Side-chain changes in a minibinder against a luciferase domain-containing protein

The target was a luciferase domain-containing protein, possibly a single domain of it: MTGSLVDLPARAGARPRTTPSNPHTQLDQQPDDDRPRRLLEERLAQLLPGVVWRPSMISVPGARAMTLPADAAQGPPEAFMVGTEFAHLHPALDHSLHLVLPPAVASRVVEAGWAEQHPVARRGLITSGAVLVYAPRDEEEAELVSRIVTASFEYARSGPA

The starting minibinder was: MSRRRRRRREAIEAFFSGLRDLLLDIIEELEANGKGPDNPVYRFFAELFKLSLRTYNRIAAAM

The two are predicted to dock like this:
């Protein structure tokens, strides 16, 4: 259990629309401007020491990957989407994220309405912990999403469990 | 990193990225035609997808 997600509130409103397959993207409910996305990025820079931001190897052009140096990537292999990439942030105007969580944590995040299981995970081809986290709509949601990303980061840094 | 080593890394990454996309396209087409995990052709491509991911991660660790 990640302590920051103990009392995760339910996301307000209906789930966003998303594409049914790859590229898996969020299609509605993004905010009118990029302020929530910028606040999220600022929080992640503060919360995730040692993360190396790179162009994503597996997402659309403009997606920013969160990776770890090999010696910091101590989590199980299933904590990563590819290589040491444990998360990526989609470009404007999507602003959603793909990331990997421990399966039980992913289930809680999905149940609370903040995420949905990745289509490839639904097929059983990758960990059931792979999810799309919906774009934050305001400052409060940016803070909540930063906590979800932090849980993924901690999973990627953990030793074998 | 040398220019030759960087070009090799990028080529390997492009190859496996393209392979994963192709395999997923094939799996999706099989699903559109009513085939699922109990179908042997489907299982072949699903296992190939998983193998390609594992193989890339082993090669990336050696790079």
């Amino acid at each position: 259990m990640t302590g920051s997600l103990v009392d995760l509130p339910a996301r307000a409103g209906a789930r966003p629309r998303t594409t049914p397959s790859n590229p898996h993207t969020q299609l509605d409910q993004q905010p009118d401007d990029d302020r929530p996305r910028r606040l999220l990025e600022e929080r992640l820079a503060q919360l995730l020491p040692g993360v190396v931001w790179r162009p994503s190897m597996i997402s659309v052009p403009g997606a920013r990957a969160m990776t770890l140096p090999a010696d910091a990537a101590q989590g199980p292999p299933e904590a990563f989407m590819v290589g040491t990439e444990f998360a990526h942030l989609h470009p404007a105007l999507d602003h959603s994220l793909h990331l990997v969580l421990p399966p039980a944590v992913a289930s809680r995040v999905v149940e609370a309405g903040w995420a949905e299981q990745h289509p490839v995970a639904r097929r059983g081809l990758i960990t059931s912990g792979a999810v799309l986290v919906y774009a934050p709509r305001d400052e409060e949601e940016a803070e909540l999403v930063s906590r979800i990303v932090t849980a993924s980061f901690e999973y990627a840094r953990s030793g074998p469990a | 990193m040398s220019r030759r080593r960087r070009r090799r890394r990028e080529a390997i990454e492009a190859f496996f990225s393209g392979l994963r996309d192709l395999l997923l396209d094939i799996i999706e087409e099989l699903e559109a035609n009513g085939k699922g995990p109990d179908n042997p052709v489907y299982r072949f491509f699903a296992e190939l997808f998983k193998l390609s991911l594992r193989t890339y991660n082993r090669i990336a660790a050696a790079m």

All structures and binding effects described here came from computation, and none was measured.

1. The first trial changed leucine 24 to lysine in helix 1 of the starting binder, which served as the baseline. The variant's predicted grip on the target was far looser than before. Leu24 had rested against the target's Val120, whereas with lysine the binder could not be placed reliably. A likely reason was the cost of taking a charge out of water and setting it beside a nonpolar side chain.

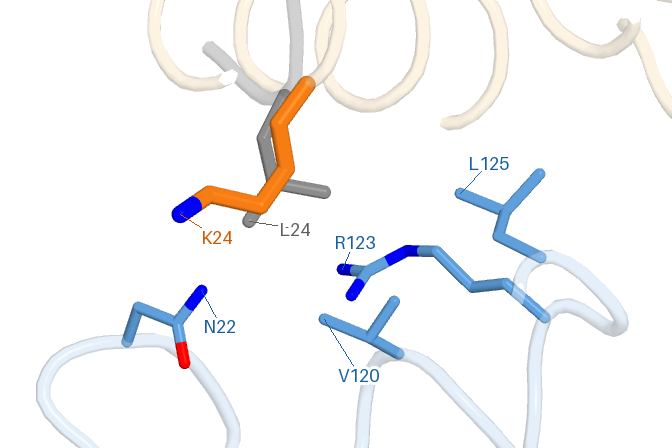
Leucine 24 to lysine, with the old side chain in gray, the new one in orange and the target's Asn22, Val120, Arg123 and Leu125 in blue. In every panel, a dashed line is a polar contact in that particular model; only those that persist from model to model count as bonds in the text.

2. With leucine 24 to proline engineered into the binder, the target was expected to find it a looser partner. No dependable model of the complex emerged. Proline lacks the backbone NH that a helix uses for hydrogen bonding, so it may have distorted helix 1 as well as giving up leucine's contact with the target's Val120.

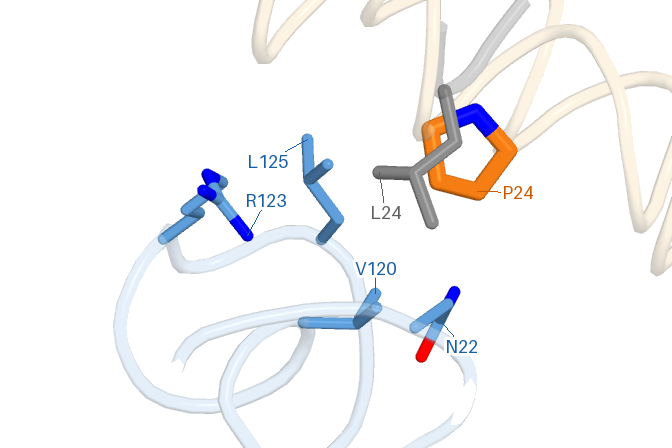
Leucine 24 to proline, near the target's Asn22, Val120, Arg123 and Leu125.

3. According to the prediction, the leucine 24 to aspartate variant bound the target far worse than the baseline. Its placement was again uncertain. Since charges of both signs had fared badly, the patch around the target's Val120 appeared to need a nonpolar partner. The binder kept Leu24.

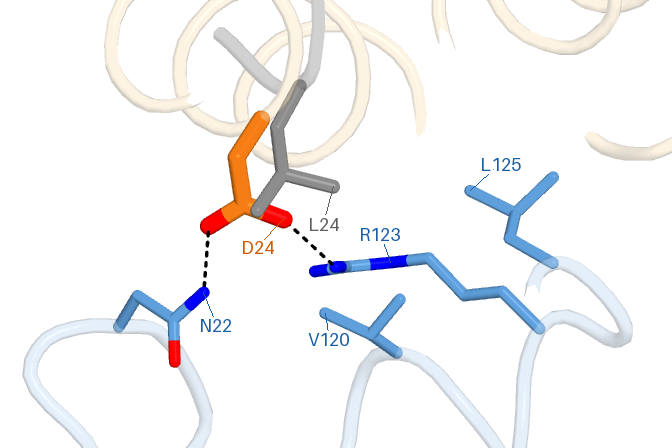
Leucine 24 to aspartate, near the target's Asn22, Val120, Arg123 and Leu125.

4. Here tyrosine 56 to serine, in helix 2, kept predicted binding about steady. The ring had lain against the target's Met57 and Val82, while serine made no lasting contact. The binder's Glu13 also left target Met57, and its Asn57 lost a hydrogen bond to the backbone of target Gly83. These contacts apparently contributed little in this setting, but with nothing gained, Tyr56 stayed.

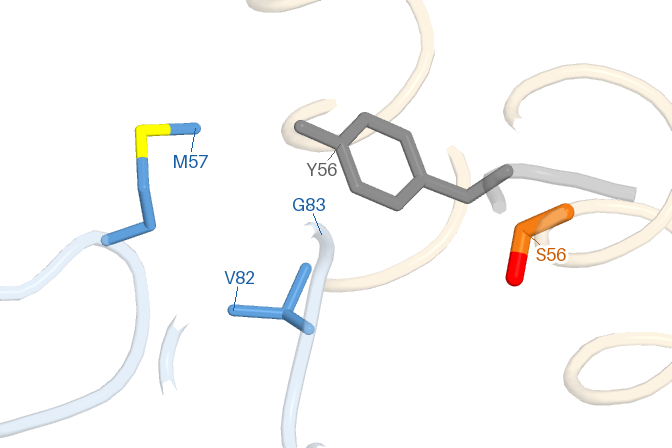
Tyrosine 56 to serine, with the target's Met57, Val82 and Gly83.

5. For the binder carrying aspartate 21 to methionine, in helix 1, the computed association with the target was favored over the baseline. Neither side chain touched the target consistently, so the contacts did not explain the gain. Methionine suits a helix better than aspartate does and may have steadied the binder's fold. This variant became the baseline.

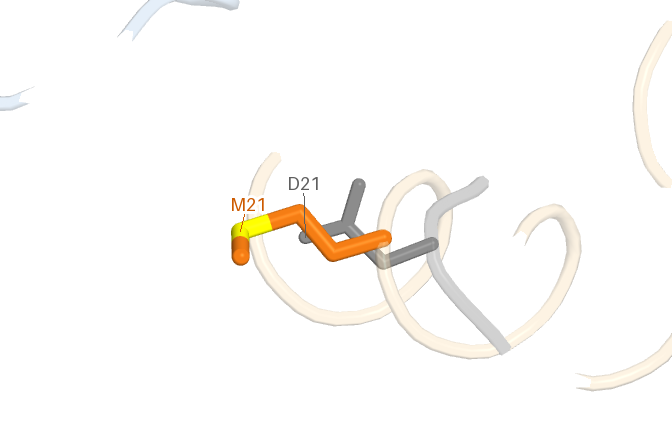
Aspartate 21 to methionine, with no target residue near enough to be drawn.

6. The phenylalanine 49 to isoleucine variant's modelled grip on the target was far looser than before. From helix 2, Phe49 had pressed against the target's Val120 and Leu125, and without it no convincing bound arrangement was found. Isoleucine is also hydrophobic, but it is smaller and branches next to the backbone, so it probably could not cover the same surface.

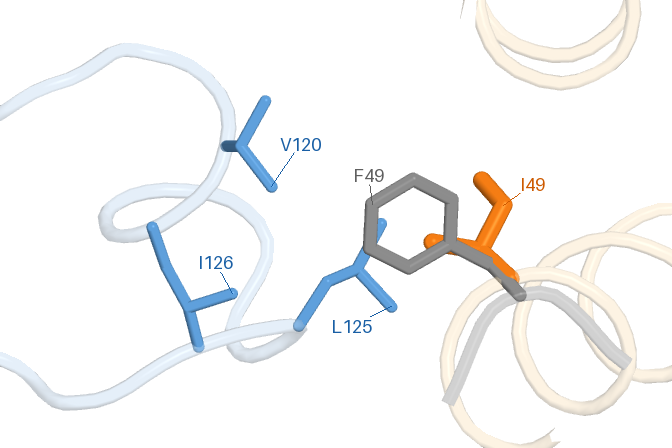
Phenylalanine 49 to isoleucine, with the target's Val120, Leu125 and Ile126.

7. Once alanine 46 to leucine was built into helix 2, the target was predicted to find the binder a far looser partner. Ala46 had only grazed the target's Leu125, and the leucine variant had no well-defined position on the target. A light contact need not mean spare room, and the larger side chain may have held the two surfaces apart.

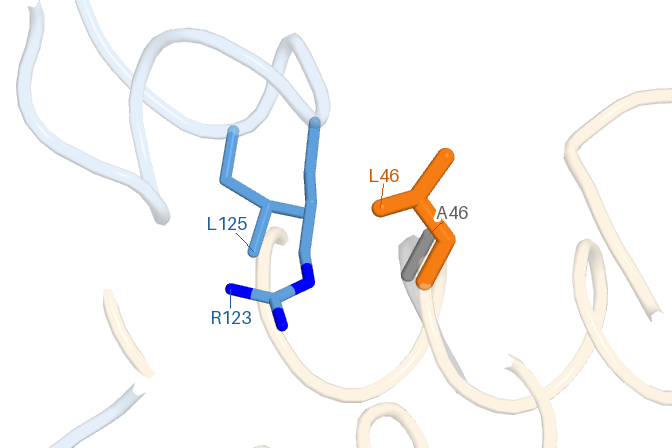
Alanine 46 to leucine, with the target's Arg123 and Leu125.

8. By the prediction, the asparagine 57 to isoleucine variant bound worse than the baseline. This helix 2 position traded its hydrogen bond to the backbone of target Gly83 for nonpolar contact with target Pro77. Elsewhere, the binder's Glu10 gained a salt bridge to target Arg54, and its Leu24 and Phe49 reached target Asn22 and Ile126, respectively. However, binder Leu53 came away from target Val82, and binder Tyr56 from target Met57. The binder seemed to have shifted into a poorer overall fit.

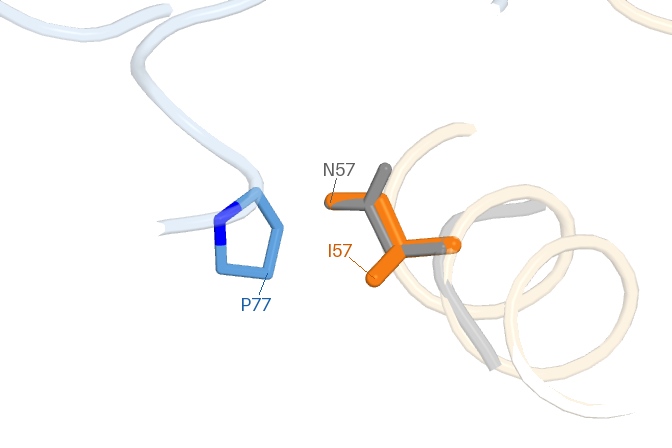
Asparagine 57 to isoleucine near the target's Pro77, with the old binder superimposed on the new pose.

9. In this trial, leucine 53 to tyrosine lowered computed binding sharply. Leu53, in helix 2, had sat against the target's Val82, but the tyrosine variant gave no trustworthy complex. A rigid ring tipped with a hydroxyl was perhaps too long or too polar for the space that leucine occupied.

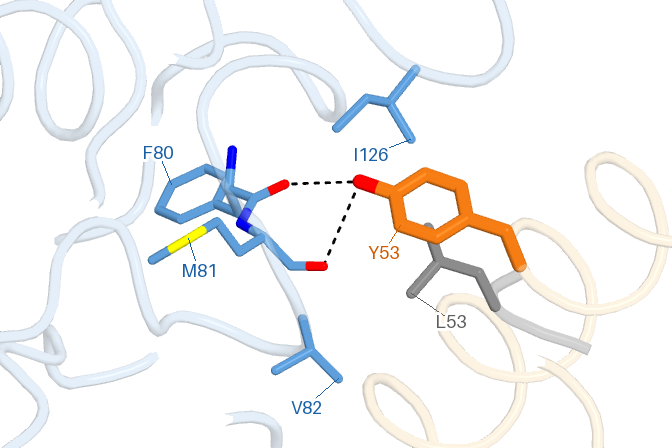
Leucine 53 to tyrosine, with the target's Phe80, Met81, Val82 and Ile126.

10. For the binder carrying asparagine 57 to methionine, the predicted association was strongly disfavored relative to the baseline. Asparagine had bonded to the backbone of target Gly83, which methionine's side chain could not do in the same way, and the variant's binding mode was unresolved. Both hydrophobic replacements had now lost ground, suggesting a preference for a compact polar residue. The hydrogen bond alone was unlikely to be the reason, since it had vanished without penalty in trial 4.

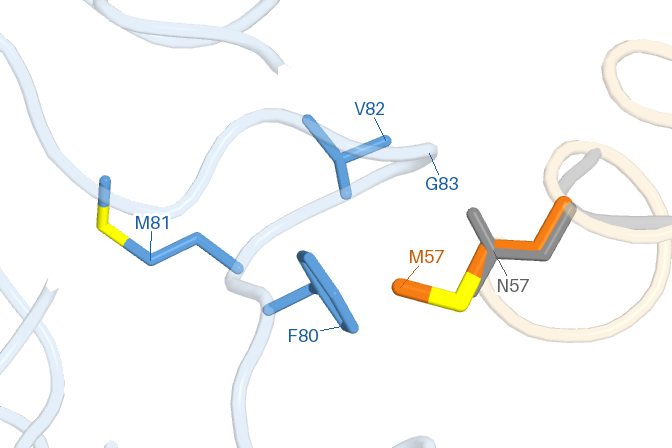
Asparagine 57 to methionine, superimposed on the earlier design's pose beside the target's Phe80, Met81, Val82 and Gly83.

11. The alanine 46 to tyrosine variant's expected grip was far looser than the baseline's. Where alanine had just brushed the target's Leu125, tyrosine left the binder without a credible placement. An aliphatic and an aromatic replacement had thus behaved alike, which pointed to bulk as the problem.

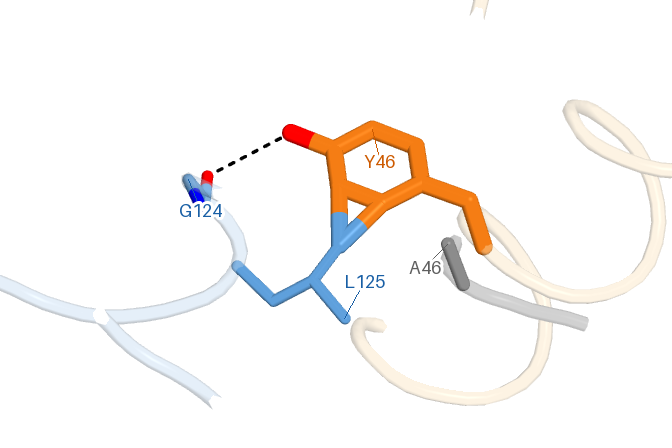
Alanine 46 to tyrosine, with the target's Gly124 and Leu125.

12. With arginine 20 to phenylalanine introduced into helix 1, the target was predicted to find the binder a far tighter partner. Arginine had donated a hydrogen bond to the backbone of target Met57, whereas the ring settled against target Val82. The binder also gained packing from Ser17 to target Met57 and from Met21 to target Ile58, plus a hydrogen bond from Glu28 to target Asn22. Replacing a flexible, charged side chain with a nonpolar ring probably seated the helix better along this hydrophobic surface. The change joined Met21 in the new baseline.

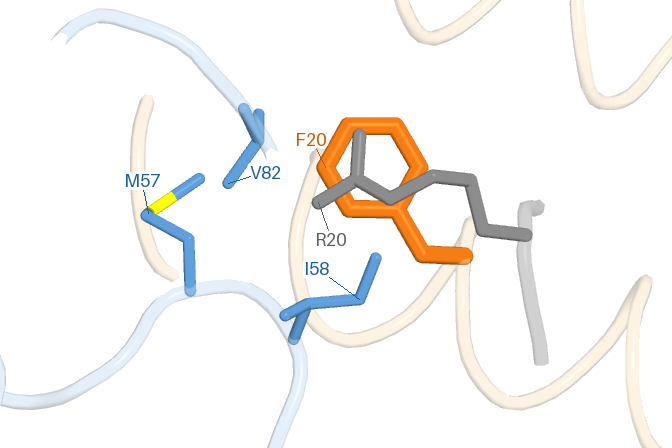
Arginine 20 to phenylalanine, with the target's Met57, Ile58 and Val82.

13. According to the prediction, the serine 17 to phenylalanine variant bound far worse than the baseline. Ser17, in helix 1, had both touched target Met57 and hydrogen-bonded to its backbone. Phenylalanine spread across the target's Met57, Ile58 and Val82, and binder Ile27 reached target Leu125. Yet the hydrogen bond was gone, and binder Glu13 lost both its salt bridge to target Arg54 and its contact with target Met57. Binder Arg9 also moved away from the similarly charged Arg54. The ring may have levered this end of the helix off the target, costing more than the added packing returned.

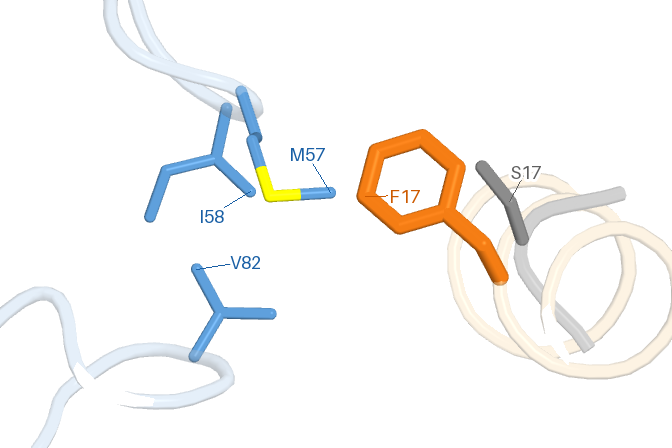
Serine 17 to phenylalanine near the target's Met57, Ile58 and Val82, with the old binder superimposed on the new pose.

14. Here glutamate 31 to aspartate, in helix 1, raised predicted binding. Both acids lay against the target's Arg123 and formed a salt bridge with it. With aspartate, binder Tyr42 gained a hydrogen bond to that arginine and binder Ile27 met target Leu125, while binder Glu28 gave up its salt bridge to Arg123 and a hydrogen bond to target Asn22. Holding the same charge on a side chain one carbon shorter may have let the neighboring residues fit more closely. Asp31 was carried forward into the baseline.

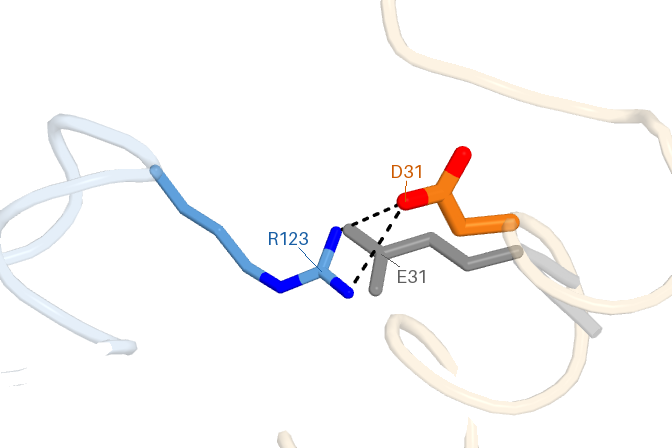
Glutamate 31 to aspartate, with the target's Arg123.

15. For the binder carrying alanine 46 to serine, the modelled association was about on par with the baseline. Like alanine, serine made only glancing contact with the target's Leu125. Tolerance of a small polar residue supported the inference that size mattered most here. Ala46 was retained.

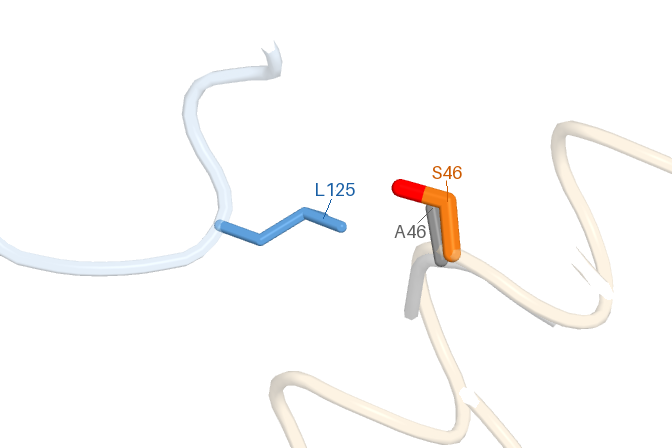
Alanine 46 to serine, with the target's Leu125.

16. The phenylalanine 49 to leucine variant's predicted grip was looser than before. In this baseline, the ring spanned the target's Leu125 and Ile126, but leucine reached only Leu125. A new contact between binder Glu28 and target Ser21 did not make up the difference. As with isoleucine, a smaller aliphatic side chain seemed unable to match the ring's reach, and Phe49 stayed.

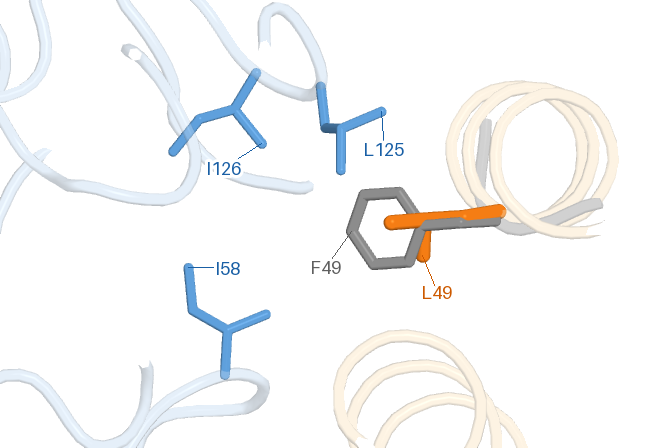
Phenylalanine 49 to leucine, with the target's Ile58, Leu125 and Ile126.

The best design combined aspartate 21 to methionine, arginine 20 to phenylalanine and glutamate 31 to aspartate, and it was predicted to bind far better than the starting binder.

Its sequence was: MSRRRRRRREAIEAFFSGLFMLLLDIIEELDANGKGPDNPVYRFFAELFKLSLRTYNRIAAAM

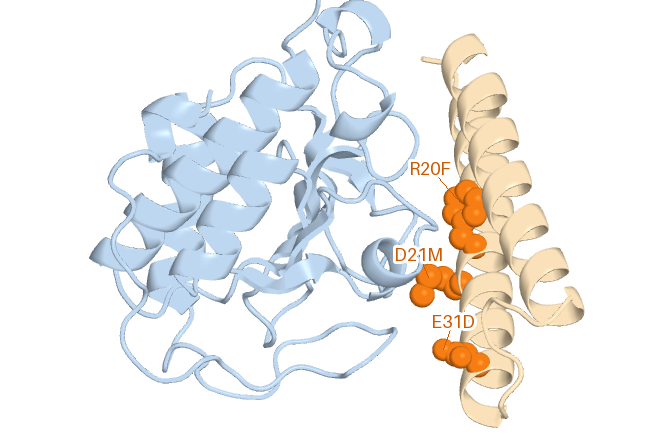
The whole final complex, with the target in pale blue, the binder in pale orange and the side chains that differ from the start as orange spheres.

The predictions favored a binder that covered the target's nonpolar residues with well-fitted hydrophobic side chains. On binder helix 1, Phe20, Met21, Leu24 and Ile27 met the target's Val82, Ile58, Val120 and Leu125, respectively, and introducing Phe20 brought the largest gain. On helix 2, the aromatic Phe49 covered target Leu125 and Ile126, while Leu53 added to the packing at target Val82. The binder's Tyr56 also touched the target but appeared dispensable in the starting design.

Around this core, the predictions favored short polar side chains on the binder: Ser17 and Asn57 bonding to the target's loop backbone, and Asp31 pairing with the target's Arg123. Binder position 46 did best with a small residue, either alanine or serine. The changes to avoid in the binder were charge or proline at 24, smaller aliphatic residues at 49, tyrosine at 53, hydrophobic residues at 57 and added bulk at 17 or 46.